# Designing a minibinder for a Nisaea STAS domain

The target was a STAS domain-containing protein from Nisaea.

Target sequence: MTIIVQSSNTDHDISICGAFDAALAFEAKSAFQLVIDAGGNVRLDMSKTDFIDSSGIGAIVFLYKRLVMQSRTLELHGVNGQPRDLIAMLRLDRAIPTNPLAA

Starting binder: MDLYELLQETLPEVLGVDEEDLFVIKAPAGVLMVYVELYDEDGNYKNRFFVLEPDEDGDYIKVKVFFGSSESVEKVIRNQPERVVEAIKELLQ

Computed backbone of the complex, before any changes:
Amino acid sequence: MTIIVQSSNTDHDISICGAFDAALAFEAKSAFQLVIDAGGNVRLDMSKTDFIDSSGIGAIVFLYKRLVMQSRTLELHGVNGQPRDLIAMLRLDRAIPTNPLAA
Amino acid sequence: MDLYELLQETLPEVLGVDEEDLFVIKAPAGVLMVYVELYDEDGNYKNRFFVLEPDEDGDYIKVKVFFGSSESVEKVIRNQPERVVEAIKELLQ
């Protein structure tokens, strides 16, 4: 269960590995706050995220709200399985670019 | 004032929550989502996620609430701001 932050040219790649539940969401909010404070756009890599619940959704919304308020972007990448189903059910993929095509 | 701005401005007071515990998300085709952070009777963190989807004609709007990752409850009402606010209050209770 891991959160990995990699920053390059002021942008950030954040990887969420495992179950994005209450325990990981609590840890993720701290990492997200550091990225929020640093500036730049954010890509959230969920390719290794096999589960998400309401706590994980809340952490994503927490990040999205703060980035949008600063005219910064959030993208969700590699979303699959149960997380993709929940994100689509909640219509979050209509607001947050989810699995955008590579240019 | 559109529905997005009205919900952002009025829902915190109407629902009795802090502005930081509520977030309205705008999506294409008139879709709105409302995220609300709450606590249950035991003091444990919980949240509610609402999806507001207008029908094809825009005369009616579906207000749907989700509980965690489980079942949802919905209402279909006239697409009027005051009725949407009332539906959110009712579904939150």

All structures and effects on binding described here came from computation, not from experiment.

## The binder's sheet

The first trial combined Glu37→Ala, Asn47→Asp and Glu53→Lys, and predicted affinity fell sharply. On strands 2 and 3, Glu37 and Glu53 had formed salt bridges with target Lys29 and Arg91, while Asn47 hydrogen-bonded to the backbone of target Ser54. The variant had no reliable pose, plausibly because both acids were gone and a lysine now faced an arginine.

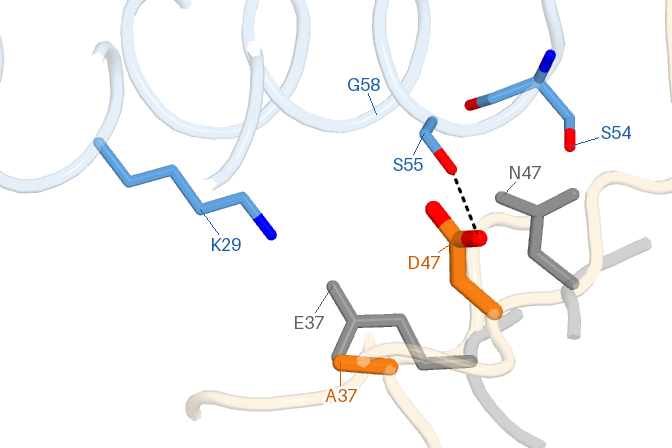
Asn47→Asp and Glu37→Ala near target Lys29, Ser54 and Ser55, with old side chains gray, new ones orange and target residues blue. Only one of the repeated predictions is pictured each time, with dashes for its possible hydrogen bonds; the text follows the consensus of the predictions, so the two can differ.

Val31→Ile with Lys64→Arg was predicted to improve binding, and this became the parent sequence. Position 31, on strand 2, only grazed target Arg91 and Arg94 either way. On strand 4, Lys64 had lacked a steady partner, whereas Arg64 hydrogen-bonded to the backbone of target Met89, and binder Glu53 now packed against target Arg91. These gains may have outweighed the like charges of Arg64 and target Arg91, though neither change was tested alone.

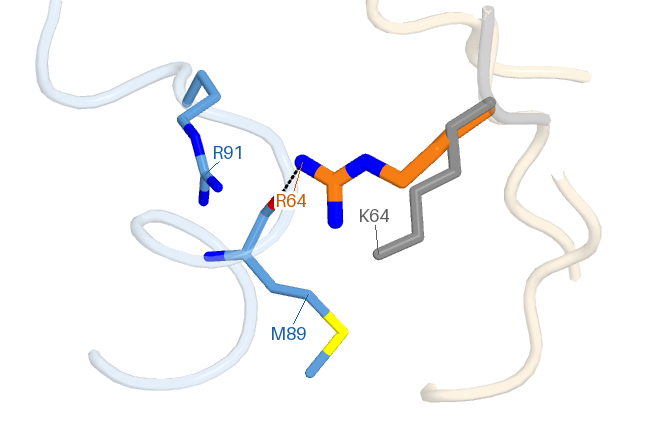
Lys64→Arg beside target Met89 and Arg91.

## Strand 1 and its surroundings

Gln8→Asp, Ile25→Val and Ala27→Gly together came out far behind in the prediction. Gln8, on helix 1, had made no steady contact. On strand 1, Ile25 had rested on target Val61 and Tyr64, and Ala27 on target Arg94 and Ala95. No dependable pose emerged, perhaps because trimming both strand residues removed too much packing.

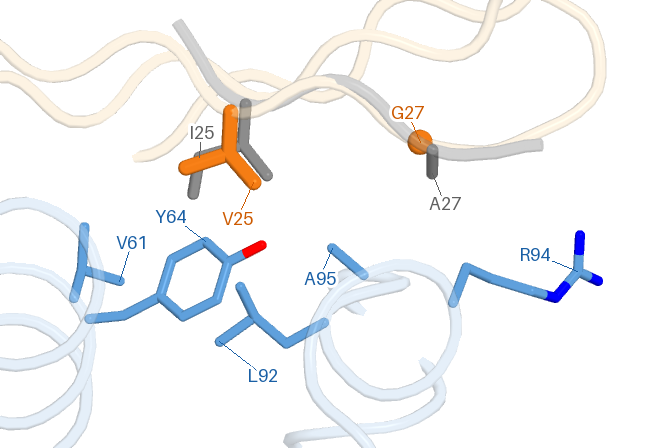
Ile25→Val and Ala27→Gly near target Val61, Tyr64, Arg94 and Ala95.

The next trial, Glu20→Tyr, Pro28→Ser and Phe66→Tyr, was predicted to weaken binding greatly. Loop residue 20 lost its salt bridge to target Arg66, and Ser28 scarcely reached target Arg94, where proline had packed. Tyr66, on strand 4, stayed against target Met89 and Leu90 and hydrogen-bonded to the Met89 backbone, but binder Arg64 lost its own bond there, suggesting a swap with little benefit.

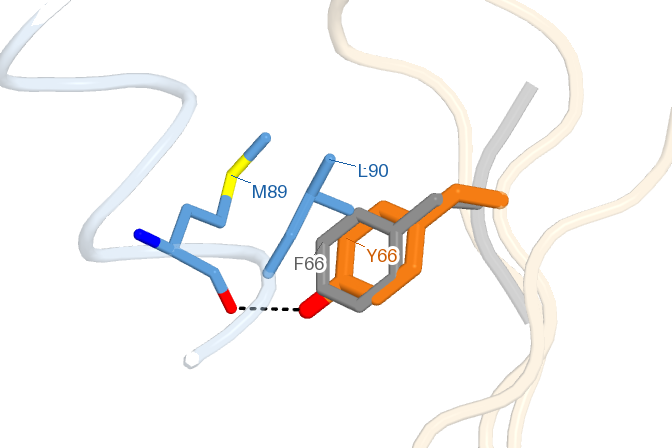
Phe66→Tyr against target Met89 and Leu90.

Predicted affinity also dropped steeply with Glu20→Pro, Leu22→Arg and Phe23→Leu. Glu20 had paired with target Arg66, Leu22 had brushed target Lys65, and Phe23 had covered target Val61, Tyr64 and Lys65. The pose was uncertain, but replacing an acid and adding a base probably suited this positive patch poorly.

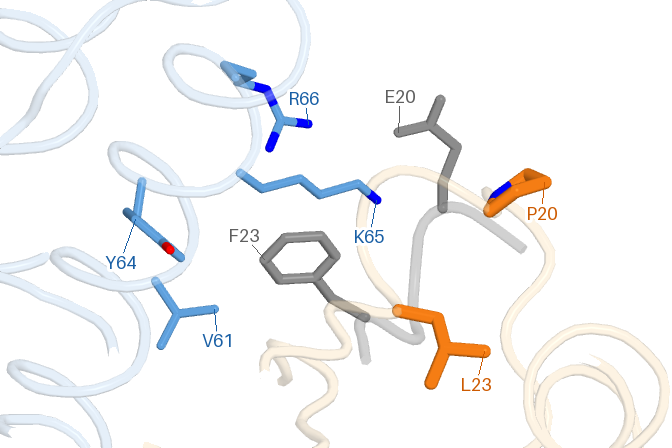
Phe23→Leu and Glu20→Pro, overlaid on the parent's pose, near target Val61, Tyr64, Lys65 and Arg66.

Ile25→Val, Pro28→Glu and Met33→Gln were predicted to impair binding severely. Glu28 gained a salt bridge to target Arg94, but the shorter Val25 hardly touched target Val61 and Tyr64. On strand 2, Gln33 exchanged methionine's packing on target Arg91 and Leu92 for hydrogen bonding to the backbone of target Leu90 and Arg91. Binder Asn47, Val51 and Glu53 lost contacts too, so the new polar interactions apparently could not cover the cost.

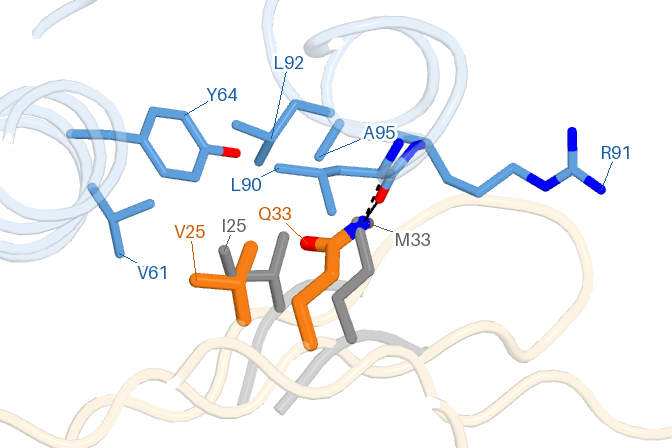
Met33→Gln and Ile25→Val near target Val61, Tyr64, Leu90, Arg91 and Leu92.

## Strand 3 and nearby loops

With Leu22→Gln and Phe49→Ala, the design fell far behind in the prediction. Position 22 remained marginal to the interface. Phe49, on strand 3, had lain against target Ile57, Leu90 and Leu92, while alanine only skimmed Leu90. Leaving this hydrophobic patch unfilled was the likelier cause.

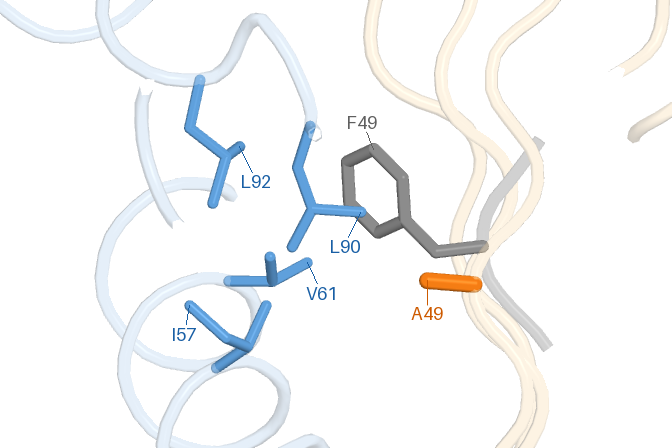
Phe49→Ala facing target Ile57, Leu90 and Leu92.

Glu20→Trp, Asn47→His and Ser69→His lowered predicted affinity. In its loop, His69 packed on target Phe51 and Asp53, where serine had made only glancing contacts. However, Trp20 gave up the salt bridge to target Arg66, and His47 lay against target Ser54 and Ser55 without asparagine's hydrogen bonding. The extra bulk seemed a poor substitute for those polar contacts.

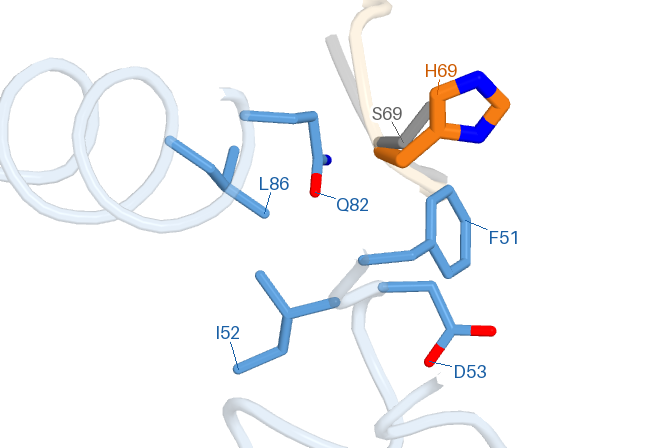
Ser69→His near target Phe51 and Asp53.

Pairing Leu22→Pro with Gly68→Val was predicted to weaken binding drastically. Leu22 had barely met target Lys65, but loop residue Gly68 had shared a backbone hydrogen bond with target Ser54. No trustworthy pose was found. Proline can disrupt a strand and valine cannot adopt many of glycine's conformations, so either might have distorted the binder.

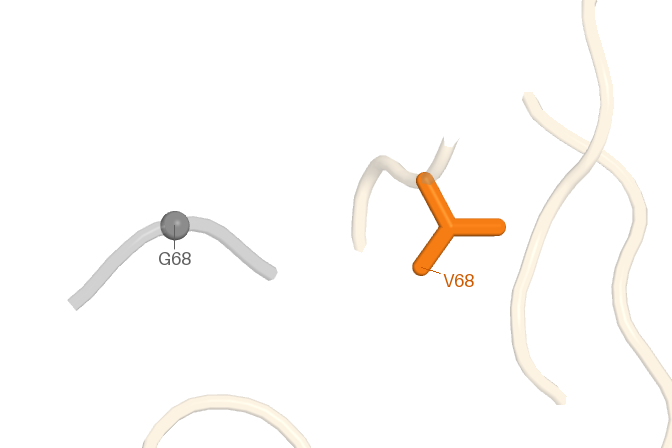
Gly68→Val overlaid on the parent's pose, with no target residue close enough to be drawn.

Asn47→Gln and Val51→Ile brought a large fall in predicted affinity. The longer Gln47 hydrogen-bonded to target Ser55 instead of Ser54, while Ile51 packed on target Leu90 and Arg91 as valine had. Elsewhere, binder Phe49 left target Ile57, Glu53 stopped packing on target Arg91, and Arg64 lost its bond to target Met89. Slightly larger side chains may have shifted the whole sheet.

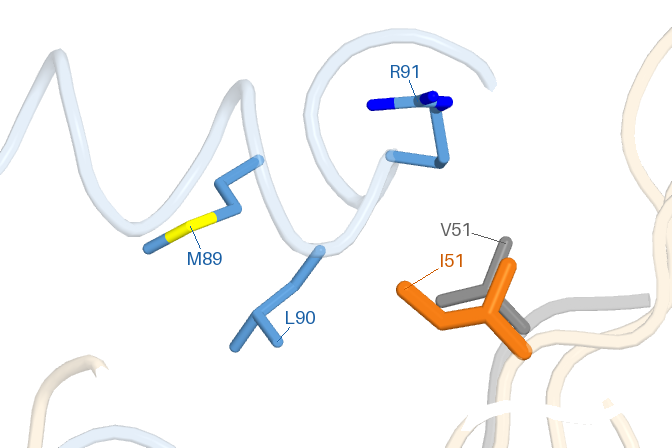
Val51→Ile beside target Met89, Leu90 and Arg91.

## Around target Lys65 and Arg94

Phe23→Asp, Pro28→Thr and Ala29→Asp raised predicted affinity, and all were carried into the new parent sequence. Asp23 gave up the ring's packing on target Val61 and Tyr64, but stayed against target Lys65 and formed a salt bridge with target Arg66. Thr28 made a backbone hydrogen bond with target Arg94, and loop residue 29, previously without a steady contact, formed a salt bridge to the same arginine.

Binder Tyr4, Gln8 and the Val24 backbone also gained hydrogen bonds to target Lys65, although Tyr35 left target Val61. Acids at both ends of strand 1 plausibly complemented the basic surface, but no single change could be credited.

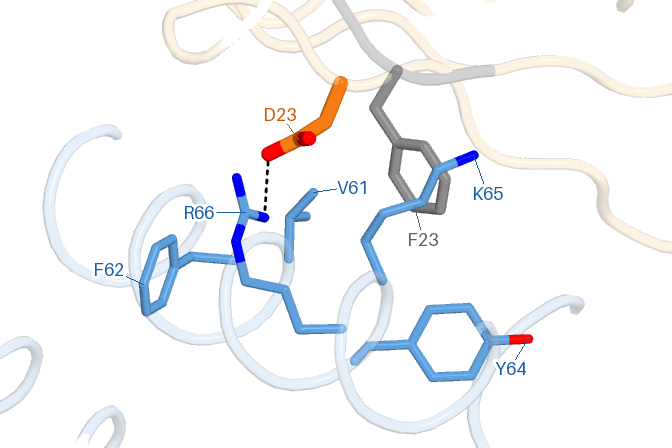
Phe23→Asp near target Val61, Tyr64, Lys65 and Arg66.

Gln8→Asp alone came out ahead in the prediction and was kept in the parent sequence. Its hydrogen bond to target Lys65 became a salt bridge, apparently worth more than the packing that binder Val51 lost on target Arg91. The same change had appeared in a failed combination earlier, when position 8 had no steady partner and Ile25 and Ala27 were also trimmed. Either difference could have hidden its value.

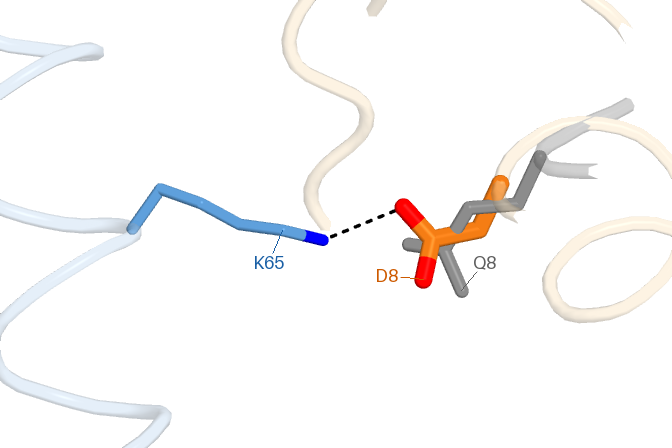
Gln8→Asp beside target Lys65.

## The face against target Ser54 and Leu90

Thr28→Val, Tyr35→Gly and Phe49→Leu were predicted to impair binding heavily. Val28 kept the backbone bond to target Arg94, and Leu49 still met target Ile57 and Leu90. Gly35, on strand 2, lost tyrosine's packing on target Gly58, while binder Asn47 lost its hydrogen bonds and Phe66 left target Ser54. Removing the two rings probably loosened this face.

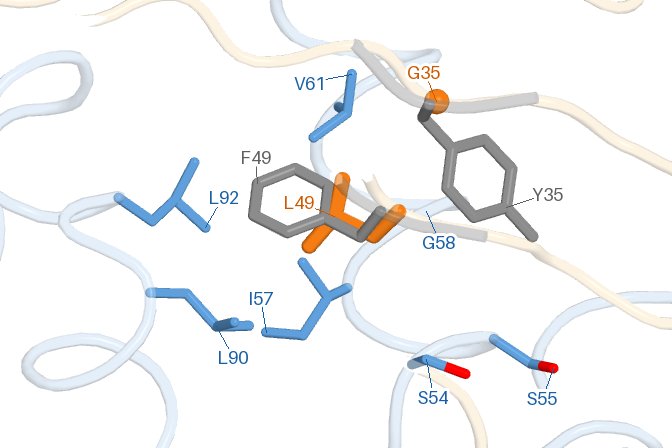
Phe49→Leu and Tyr35→Gly near target Ser54, Ile57, Gly58 and Leu90.

For Ile25→Ala, Glu37→Gln and Phe49→Tyr, predicted affinity was much lower. Ala25 kept target Tyr64 but lost Val61 and Lys65, and neutral Gln37 no longer paired with target Lys29. Tyr49 hydrogen-bonded to the backbone of target Leu90 but left target Ile57, hinting that a hydroxyl fitted poorly there. Binder Asp29, Val51 and Arg64 also lost contacts.

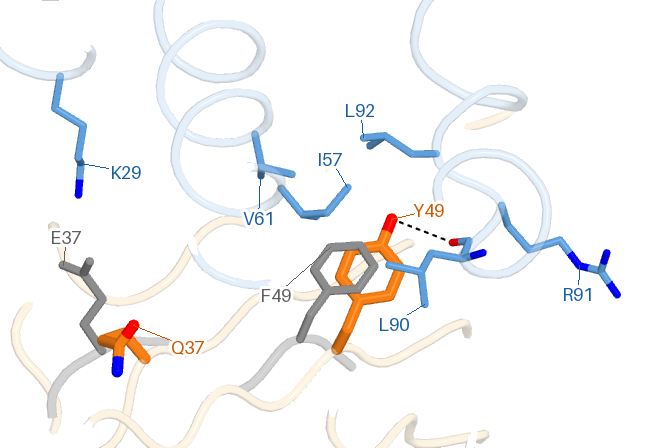
Phe49→Tyr and Glu37→Gln near target Lys29, Ile57 and Leu90.

Asn47→His with Ser69→Thr finished well behind the parent sequence in the prediction, a large loss. Histidine again lacked asparagine's hydrogen bonds, here to target Ser54 and Ser55, and position 69 moved from target Phe51 to Asp53. Binder Ile25, Arg64 and Phe66 shed contacts as well, consistent with Asn47 helping to seat the sheet.

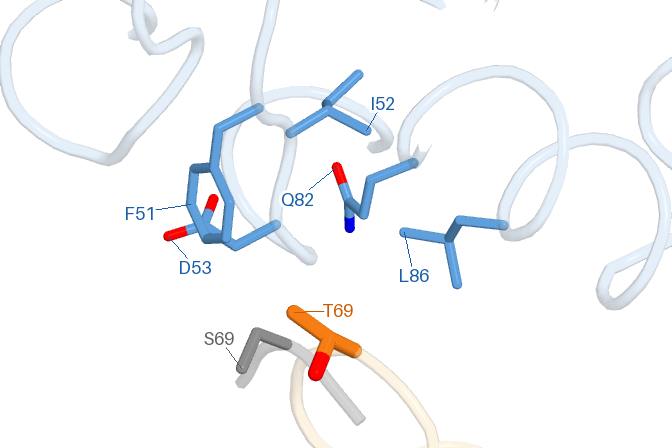
Ser69→Thr near target Phe51 and Asp53.

Asp8→Leu, Glu20→Val and Phe66→Met were predicted to weaken binding sharply. Position 20 only brushed target Arg66 before and after. Leu8 lost the salt bridge to target Lys65, and binder Tyr4 lost its bond to that lysine. Met66 retained target Leu86 and Leu90 but not Ser54 or Met89. Both the missing charge and the narrower side chain may have contributed.

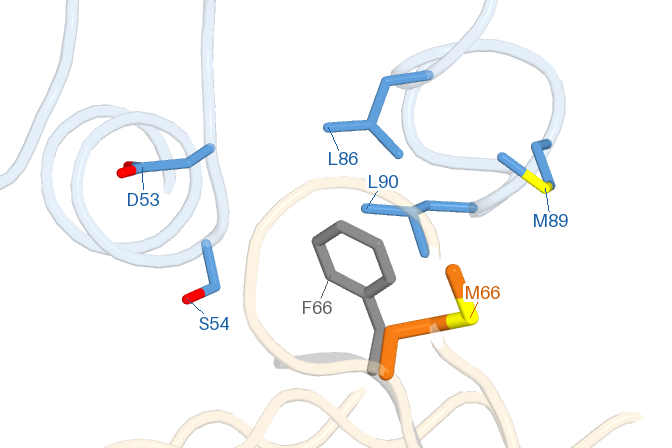
Phe66→Met near target Ser54, Leu86, Met89 and Leu90.

## What this target wants

The best design carried Gln8→Asp, Phe23→Asp, Pro28→Thr, Ala29→Asp, Val31→Ile and Lys64→Arg. It had a confidently modelled interface and came out far ahead of the start in the prediction.

Final binder: MDLYELLDETLPEVLGVDEEDLDVIKATDGILMVYVELYDEDGNYKNRFFVLEPDEDGDYIKVRVFFGSSESVEKVIRNQPERVVEAIKELLQ

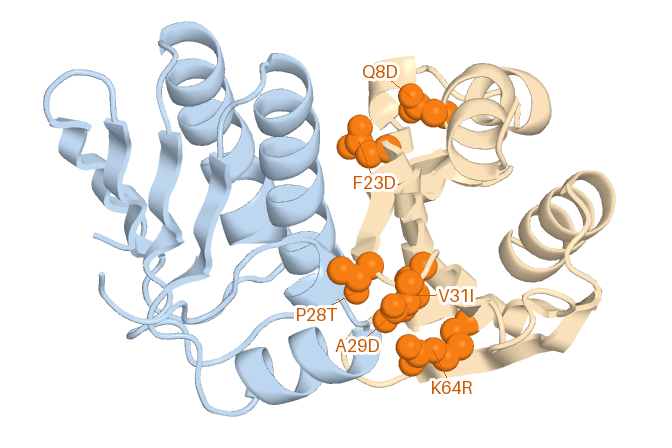
The final complex, with the target pale blue, the binder pale orange and side chains that differ from the start as orange spheres.

The predictions favored a hydrophobic center ringed by acids. Binder Phe49 and Phe66 covered the patch around target Leu90, supported by Met33 and Val51, while Ile25 and Tyr35 met target Val61 and Gly58, respectively. Binder Asp8, Asp23, Asp29, Glu37 and Glu53 paired with target Lys65, Arg66, Arg94, Lys29 and Arg91, in that order. Hydrogen bonds completed the fit, from binder Asn47 and Gly68 to target Ser54, and from binder Thr28 and Arg64 to the target's backbone.

The predictions argued against shrinking Ile25 or Tyr35, replacing either central phenylalanine, altering Asn47 or Gly68, and removing paired acids, even where a new hydrogen bond appeared in exchange. Most of these warnings rested on combined changes; only the benefit of Asp8 was isolated.